# Shaping a minibinder for dihydrofolate reductase

Our starting design is a helical minibinder of 73 residues that cannot be placed with any confidence on its target, a bacterial dihydrofolate reductase. All structures and outcomes here are inferred from a computer model's assessment of the interface, not measured.

Target sequence: MLISLIAAMTPGRAIGVGGKLPWHLPADLKRFKLITRGHTVIMGRKTFNSIGRALPNRHNFVLSRSTPNPLPADTHWFTDLPAALAAAERQGETEAFIIGGGEVYTAALPQAHKLYLTLVHQPEPPNADAWFPQWRQEQWQLTEKSSAPEMDFLTYTRQ

Starting design: QKLSEEELEEIIDELYEEFKKSKHTEEEADEFFSELYELAEKYGAPPRVQYLIFYLWMKYFDEQEEEEEEENQ

This is the structural model for those sequences.
């Protein structure tokens, strides 16, 4: 099973301001939809609480120390990342996607095989409170790049 | 007059359900969702509201792709 991180970020790796996305970019949203549709998406509780409901046409896995009662519709809850990854693999998942937040990206990065990154052409937000983890570029090969006026789409594969 | 986050979410859900009653081009749909983001900005862009609009956007276009696949089979 491939383990992939997917994120949109500034050149300084900012991914959030006050629990919200600081930009709205339709091309990035279309890319996210295309890449993740039909797959397992794994997120932290804070990210799930911001979205408020399961993403459609995906297997929604939420990492939390506690499980709500009742469970939000169409969600599966796990206490840690290894448990969620094992469950996805047992269900026949071929590529599981980490979709945030910063703590979950950090936990997943050591075992990730691919990074799907959108570099947004936006200034660094002065009040950013969440970041994508630094990765060692010598450990990763850039395998795809697309450039647009508003953003770059980068795909890295672990060497 | 202030709207609560819940009231704003209800308004957005109602606008979406009305939008779905007819067929639209991709361009018309993109414009509709841009207008929802503008509405959210008017009320300070609460995170739950921004993510609701993203959720509805994803749901809408996933359903359109399913309909196209069924028509082409």
């Amino acid at each position: 099973m491939l383990i992939s991180l997917i994120a949109a970020m500034t050149p300084g790796r900012a991914i959030g301001v006050g629990g919200k996305l600081p930009w709205h970019l339709p091309a990035d949203l279309k890319r996210f939809k295309l890449i993740t549709r039909g797959h397992t998406v794994i997120m932290g509780r804070k990210t799930f609480n911001s979205i408020g409901r399961a993403l459609p046409n995906r297997h929604n896995f939420v990492l939390s120390r506690s499980t709500p009662n009742p469970l939000p519709a169409d969600t599966h809850w796990f206490t840690d990342l290894p448990a969620a990854l094992a469950a996805a693999e047992r269900q026949g998942e071929t590529e599981a996607f980490i979709i945030g937040g910063g703590e979950v990206y950090t936990a997943a990065l050591p075992q990730a095989h691919k990074l799907y990154l959108t570099l947004v052409h936006q200034p660094e937000p002065p009040n950013a409170d969440a970041w994508f983890p630094q990765w060692r570029q010598e450990q990763w090969q850039l395998t795809e790049k697309s450039s647009a006026p508003e953003m770059d789409f980068l795909t890295y594969t672990r060497q | 007059q202030k709207l609560s986050e819940e009231e704003l979410e209800e308004i957005i859900d109602e606008l979406y359900e009305e939008f779905k009653k007819s067929k639209h081009t991709e361009e018309e749909a993109d414009e509709f969702f841009s207008e929802l983001y503008e509405l959210a900005e008017k009320y300070g862009a609460p995170p739950r509201v921004q993510y609701l609009i993203f959720y509805l956007w994803m749901k809408y276009f996933d359903e359109q792709e399913e309909e196209e696949e069924e028509e082409n089979q």

Each round alters the parent sequence, meaning the best binder so far.

## Round 1: Y37W

What is the net effect on binding of Y37W, in helix 2?

Prediction: A net gain.

The binder now takes a definite position, with its W37 against target L21, W23 and H24. The broader ring plausibly suits this largely nonpolar patch, though we have no reliable tyrosine contacts to compare. We carry Y37W forward.

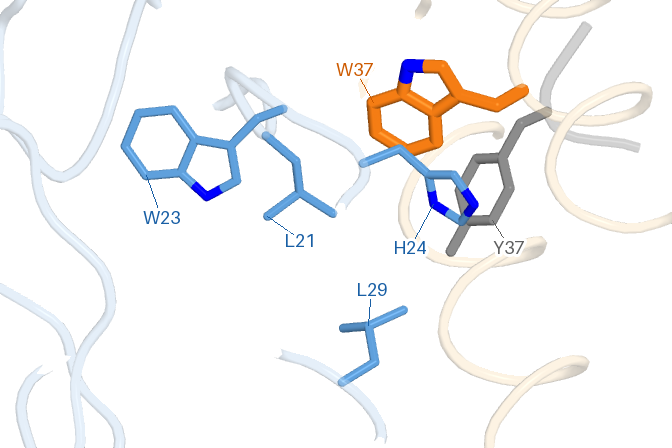
Y37W beside target L21, W23, H24 and L29, with the old side chain gray, the new one orange and target residues blue. Dashes in these pictures mark polar contacts in a single prediction; the description keeps to bonds found in a majority of the models.

## Round 2: D62E

Does D62E, in helix 3, leave binding unchanged?

Prediction: No, binding goes up sharply.

Aspartate already forms salt bridges with target K33, R37 and R58 and a hydrogen bond to N57. Glutamate gives up the K33 bridge but adds packing against target R37 and P56. Its extra methylene seems to seat the acid more snugly in this basic patch. D62E stays.

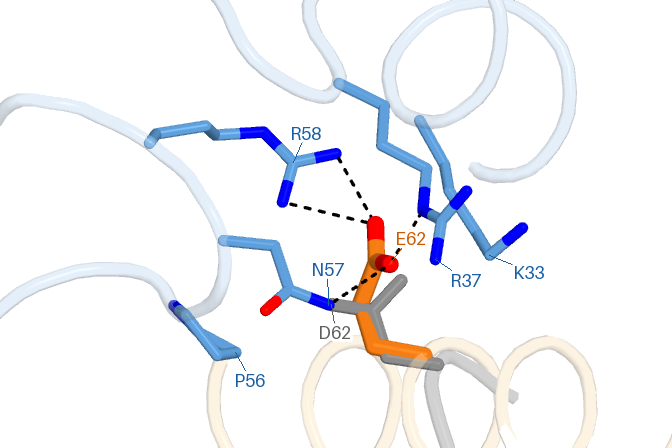
D62E with target K33, R37, P56, N57 and R58.

## Round 3: E62G

How does the E62G variant bind compared with the parent sequence?

Prediction: Far more weakly.

Glutamate's salt bridges, hydrogen bond and packing disappear, leaving a glancing contact with target N57. Glycine may also loosen the helix. We keep E62.

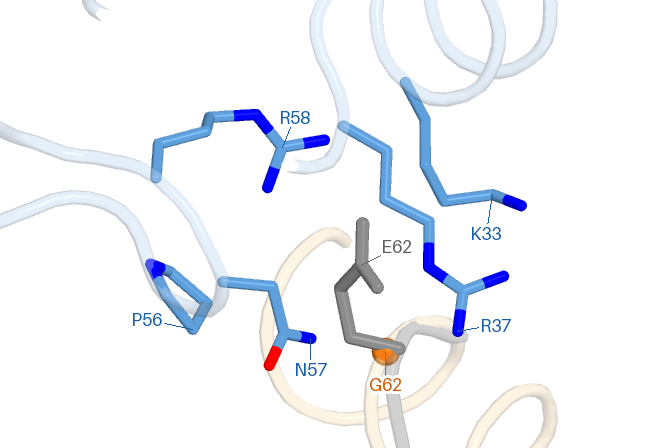
E62G near target K33, R37, P56, N57 and R58.

## Round 4: Q50W, L52Q and E62Q

What is the net effect of combining Q50W, L52Q and E62Q in helix 3?

Prediction: A large loss in binding.

The binder no longer has a reliable placement. Previously, its Q50 lay against target K20 and L21, hydrogen bonding to the L21 backbone, while its L52 only brushed target R53. Tryptophan might crowd the first site, Q52 might disturb the fold, and Q62 lacks the charge for salt bridges. We cannot separate these causes, and keep none of the replacements.

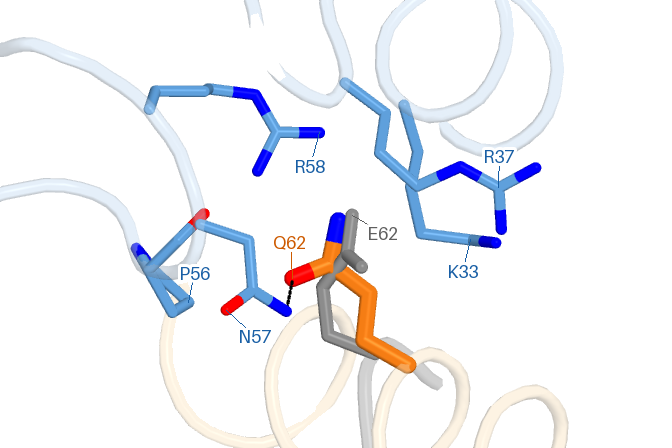
E62Q with target K33, R37, P56, N57 and R58.

## Round 5: S34A

Does S34A, in helix 2, leave binding unchanged?

Prediction: Yes, essentially unchanged.

Serine and alanine both just graze target H24, so the hydroxyl appears dispensable. The parent sequence stands.

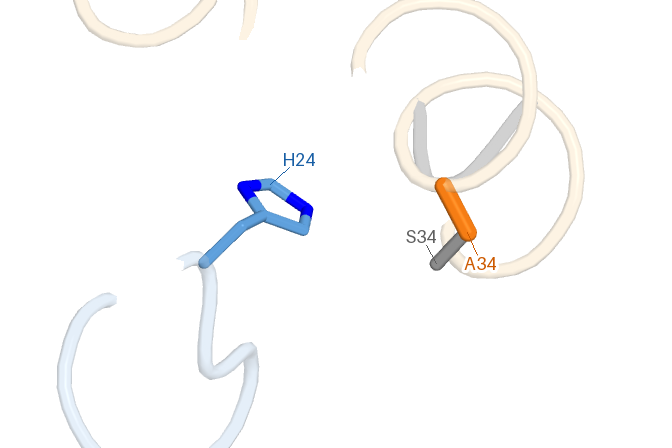
S34A beside target H24.

## Round 6: D13E, S34A and E65D

How does a variant with D13E, S34A and E65D compare with the parent sequence?

Prediction: It binds more tightly.

In helix 1, binder D13 had no lasting contact, whereas the longer E13 forms a salt bridge with target R53. In helix 3, E65D preserves the bridge to target K33 and turns packing against R37 into a charge pair. Binder A34 still grazes target H24, and binder F54 gains contact with target I51. Better charge pairing is a plausible explanation, but neither acid replacement is tested alone. All three replacements go forward.

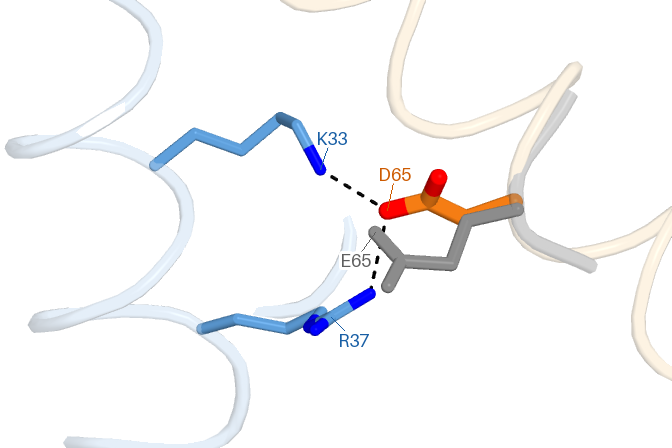
E65D with target K33 and R37.

## Round 7: Y51G

What is the net effect on binding of Y51G, in helix 3?

Prediction: Little or none.

Tyrosine rests on target L21, S50 and I51, while glycine scarcely reaches the latter two. Binder A45 and P47 also lose their contacts with target K20. However, binder F54 gains target F32, and binder Y55 and M58 gain target P56, which may compensate. We retain Y51.

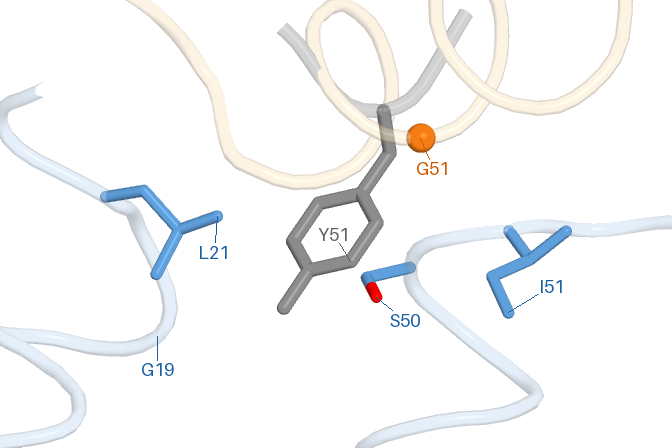
Y51G near target G19, L21, S50 and I51.

## Round 8: I11K, Y51G and E62D

Do I11K, Y51G and E62D together leave binding unchanged?

Prediction: No, binding falls steeply.

Binder position 11 has no persistent target contact either way, and G51 behaves much as before. Binder D62 makes salt bridges with target R37 and R58 but loses glutamate's packing. Given round 2, the shorter acid is a likely culprit, although lysine could also destabilize the binder's fold. We discard the set.

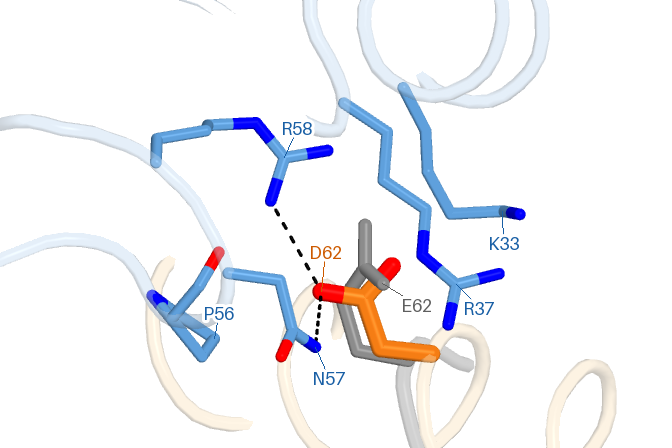
E62D with target K33, R37, P56, N57 and R58.

## Round 9: S22E

How does the S22E variant bind relative to the parent sequence?

Prediction: About equally well.

Neither residue in this binder loop engages the target steadily. Binder A45 loses its hydrogen bond to target K20, and binder F54 leaves target I51, at no evident cost. S22E is not adopted.

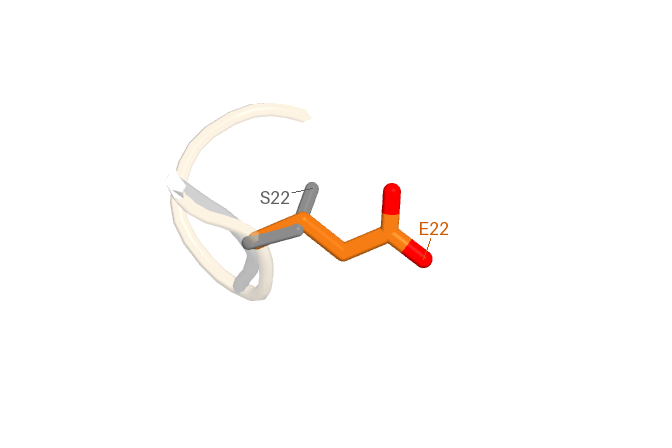
S22E, with no target residue near enough to draw.

## Round 10: Y43H

What is the net effect of Y43H, in helix 2?

Prediction: No appreciable change in binding.

Neither ring makes sustained contact with the target, which probably explains the indifference. Y43 remains.

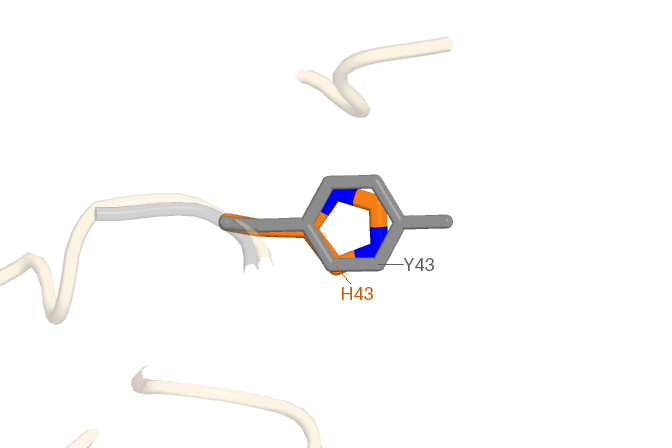
Y43H, with no target residue within drawing range.

## Round 11: E26W

Does E26W, in helix 2, leave binding unchanged?

Prediction: No, binding goes down.

Glutamate both touches target K30 and pairs with its charge. Tryptophan keeps only the touch, and binder F54 loses target I51. Bulk seems a poor substitute for the salt bridge, and we keep E26.

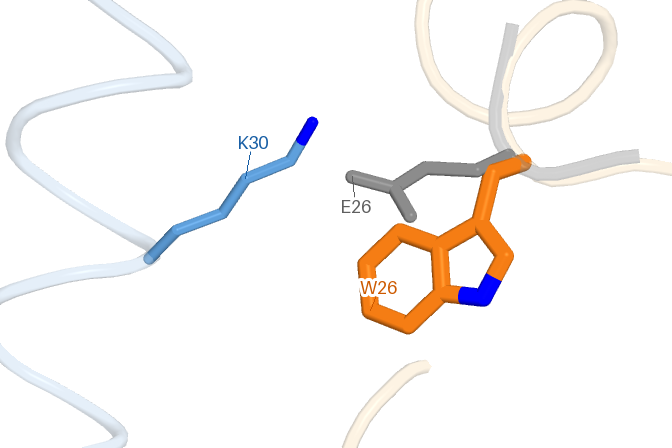
E26W beside target K30.

## Round 12: Y55V

How does Y55V, in helix 3, compare with the parent sequence?

Prediction: It binds much more weakly.

Tyrosine lies against target R53, and valine contacts both R53 and P56, so local packing does not explain the drop. But target R53 swaps its salt bridge from binder E13 to E9 and now sits near the positive binder R48. Contacts with target K20 and K30 also slip, though binder W37 gains a hydrogen bond to target H24. Perhaps tyrosine holds the target arginine in a favorable position. Y55 stays.

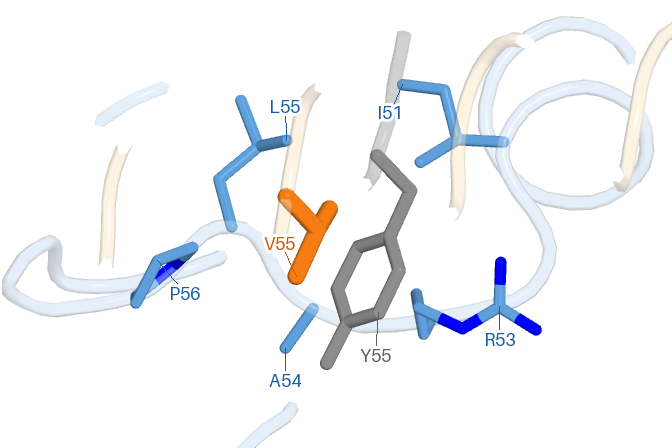
Y55V with target I51, R53, A54, L55 and P56.

## Round 13: W37Q

What is the net effect on binding of W37Q?

Prediction: A large net loss.

Glutamine keeps contact with target H24 but lets go of L21 and W23. Together with round 1, this suggests that the patch rewards a broad aromatic surface. We retain W37.

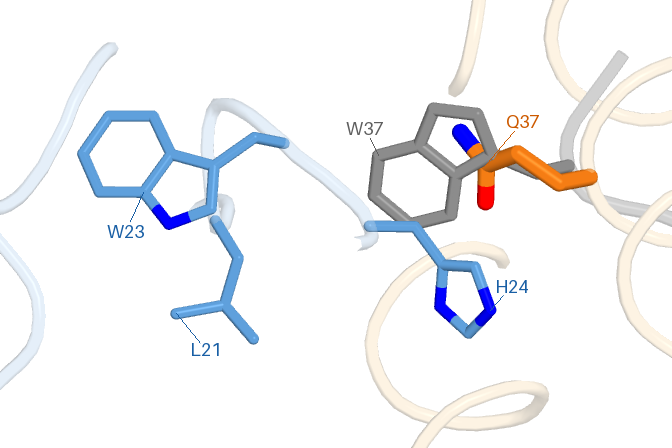
W37Q beside target L21, W23 and H24.

## Round 14: W57Y

Does W57Y, in helix 3, leave binding unchanged?

Prediction: No, binding decreases.

Tryptophan spans L29, K30 and K33 on a target helix. Tyrosine misses K33, presumably because its smaller ring covers less of these side chains' hydrocarbon portions. W57 stays.

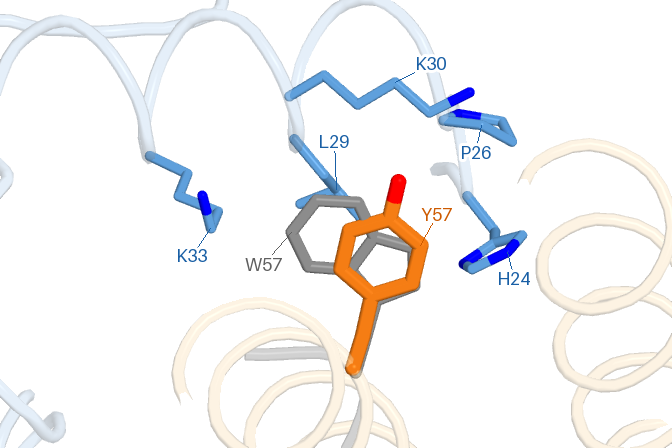
W57Y with target H24, P26, L29, K30 and K33.

## Round 15: I11L, P47I and Y51G

How does a variant carrying I11L, P47I and Y51G bind?

Prediction: Much as the parent sequence does.

Binder position 11 remains outside the interface. Isoleucine at 47, in helix 3, keeps proline's contacts with target G19 and K20 and adds S50. Glycine again sheds tyrosine's packing, while binder F54 and M58 pick up target F32 and P56, respectively. Gains and losses may cancel, and the parent sequence stands.

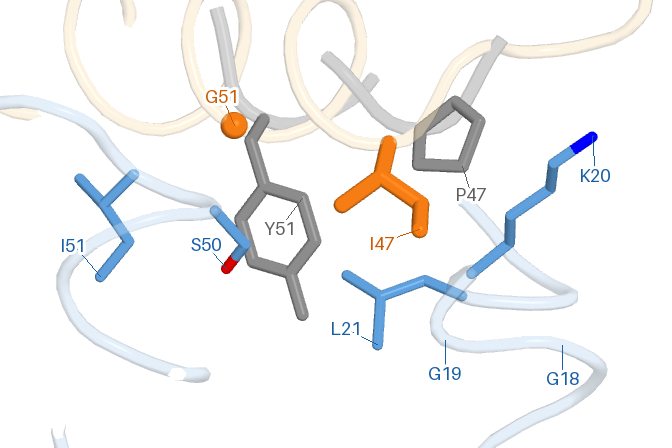
P47I and Y51G with target G18, G19, K20, L21, S50 and I51.

## Round 16: A45Y

What is the net effect of A45Y, in the loop before helix 3?

Prediction: A large loss in binding.

Alanine's backbone hydrogen bond to target K20 gives way to tyrosine contact with target P22, and binder W37 and Y51 both lose target L21. Since losing that hydrogen bond was tolerated earlier, the likelier problem is a bulky ring displacing its neighbors. We keep A45.

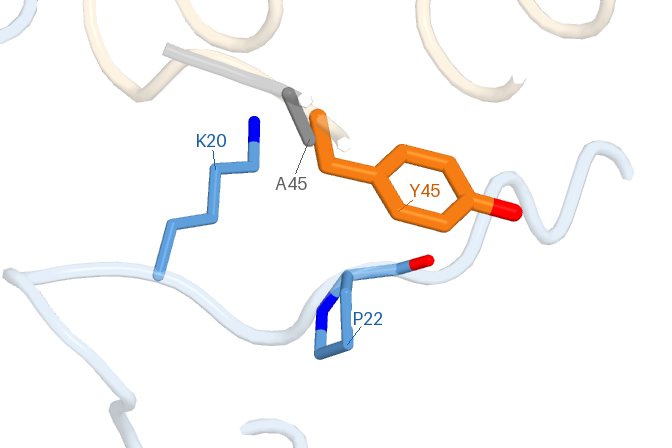
A45Y near target K20 and P22.

## What this target wants

The best design comes from round 6 and carries D13E, S34A, Y37W, D62E and E65D. It has a confidently modelled interface and is predicted to bind far better than the start.

Final design: QKLSEEELEEIIEELYEEFKKSKHTEEEADEFFAELWELAEKYGAPPRVQYLIFYLWMKYFEEQDEEEEEENQ

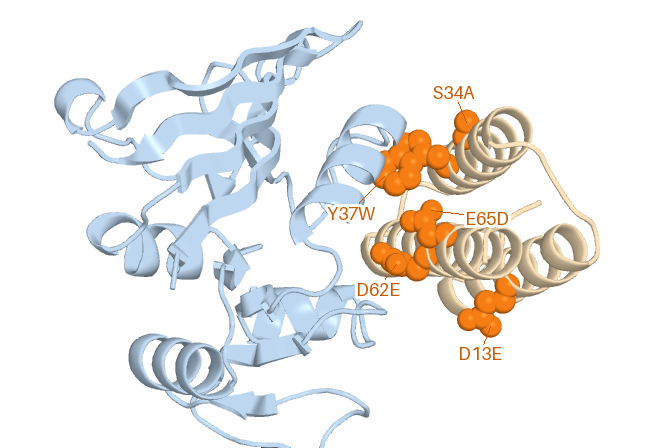
The final complex, with the target pale blue, the binder pale orange and side chains that differ from the start as orange spheres.

The predictions favor large aromatics on the binder: W37 against target L21, W23 and H24, W57 across target L29, K30 and K33, and Y55 beside target R53. Binder F54 and M58 add nonpolar packing, though neither is tested.

They also favor acids facing the target's basic residues. Glutamate at binder position 62 has the strongest support, followed by E26 opposite target K30. Binder E13 and D65 are supported only as part of a combined change.

Binder positions 22, 34, 43 and 51 tolerate the single replacements tried. The predictions argue against shrinking the rings at 37, 55 and 57, shortening or removing the acid at 62, trading charge for bulk at 26, and putting a large side chain at 45.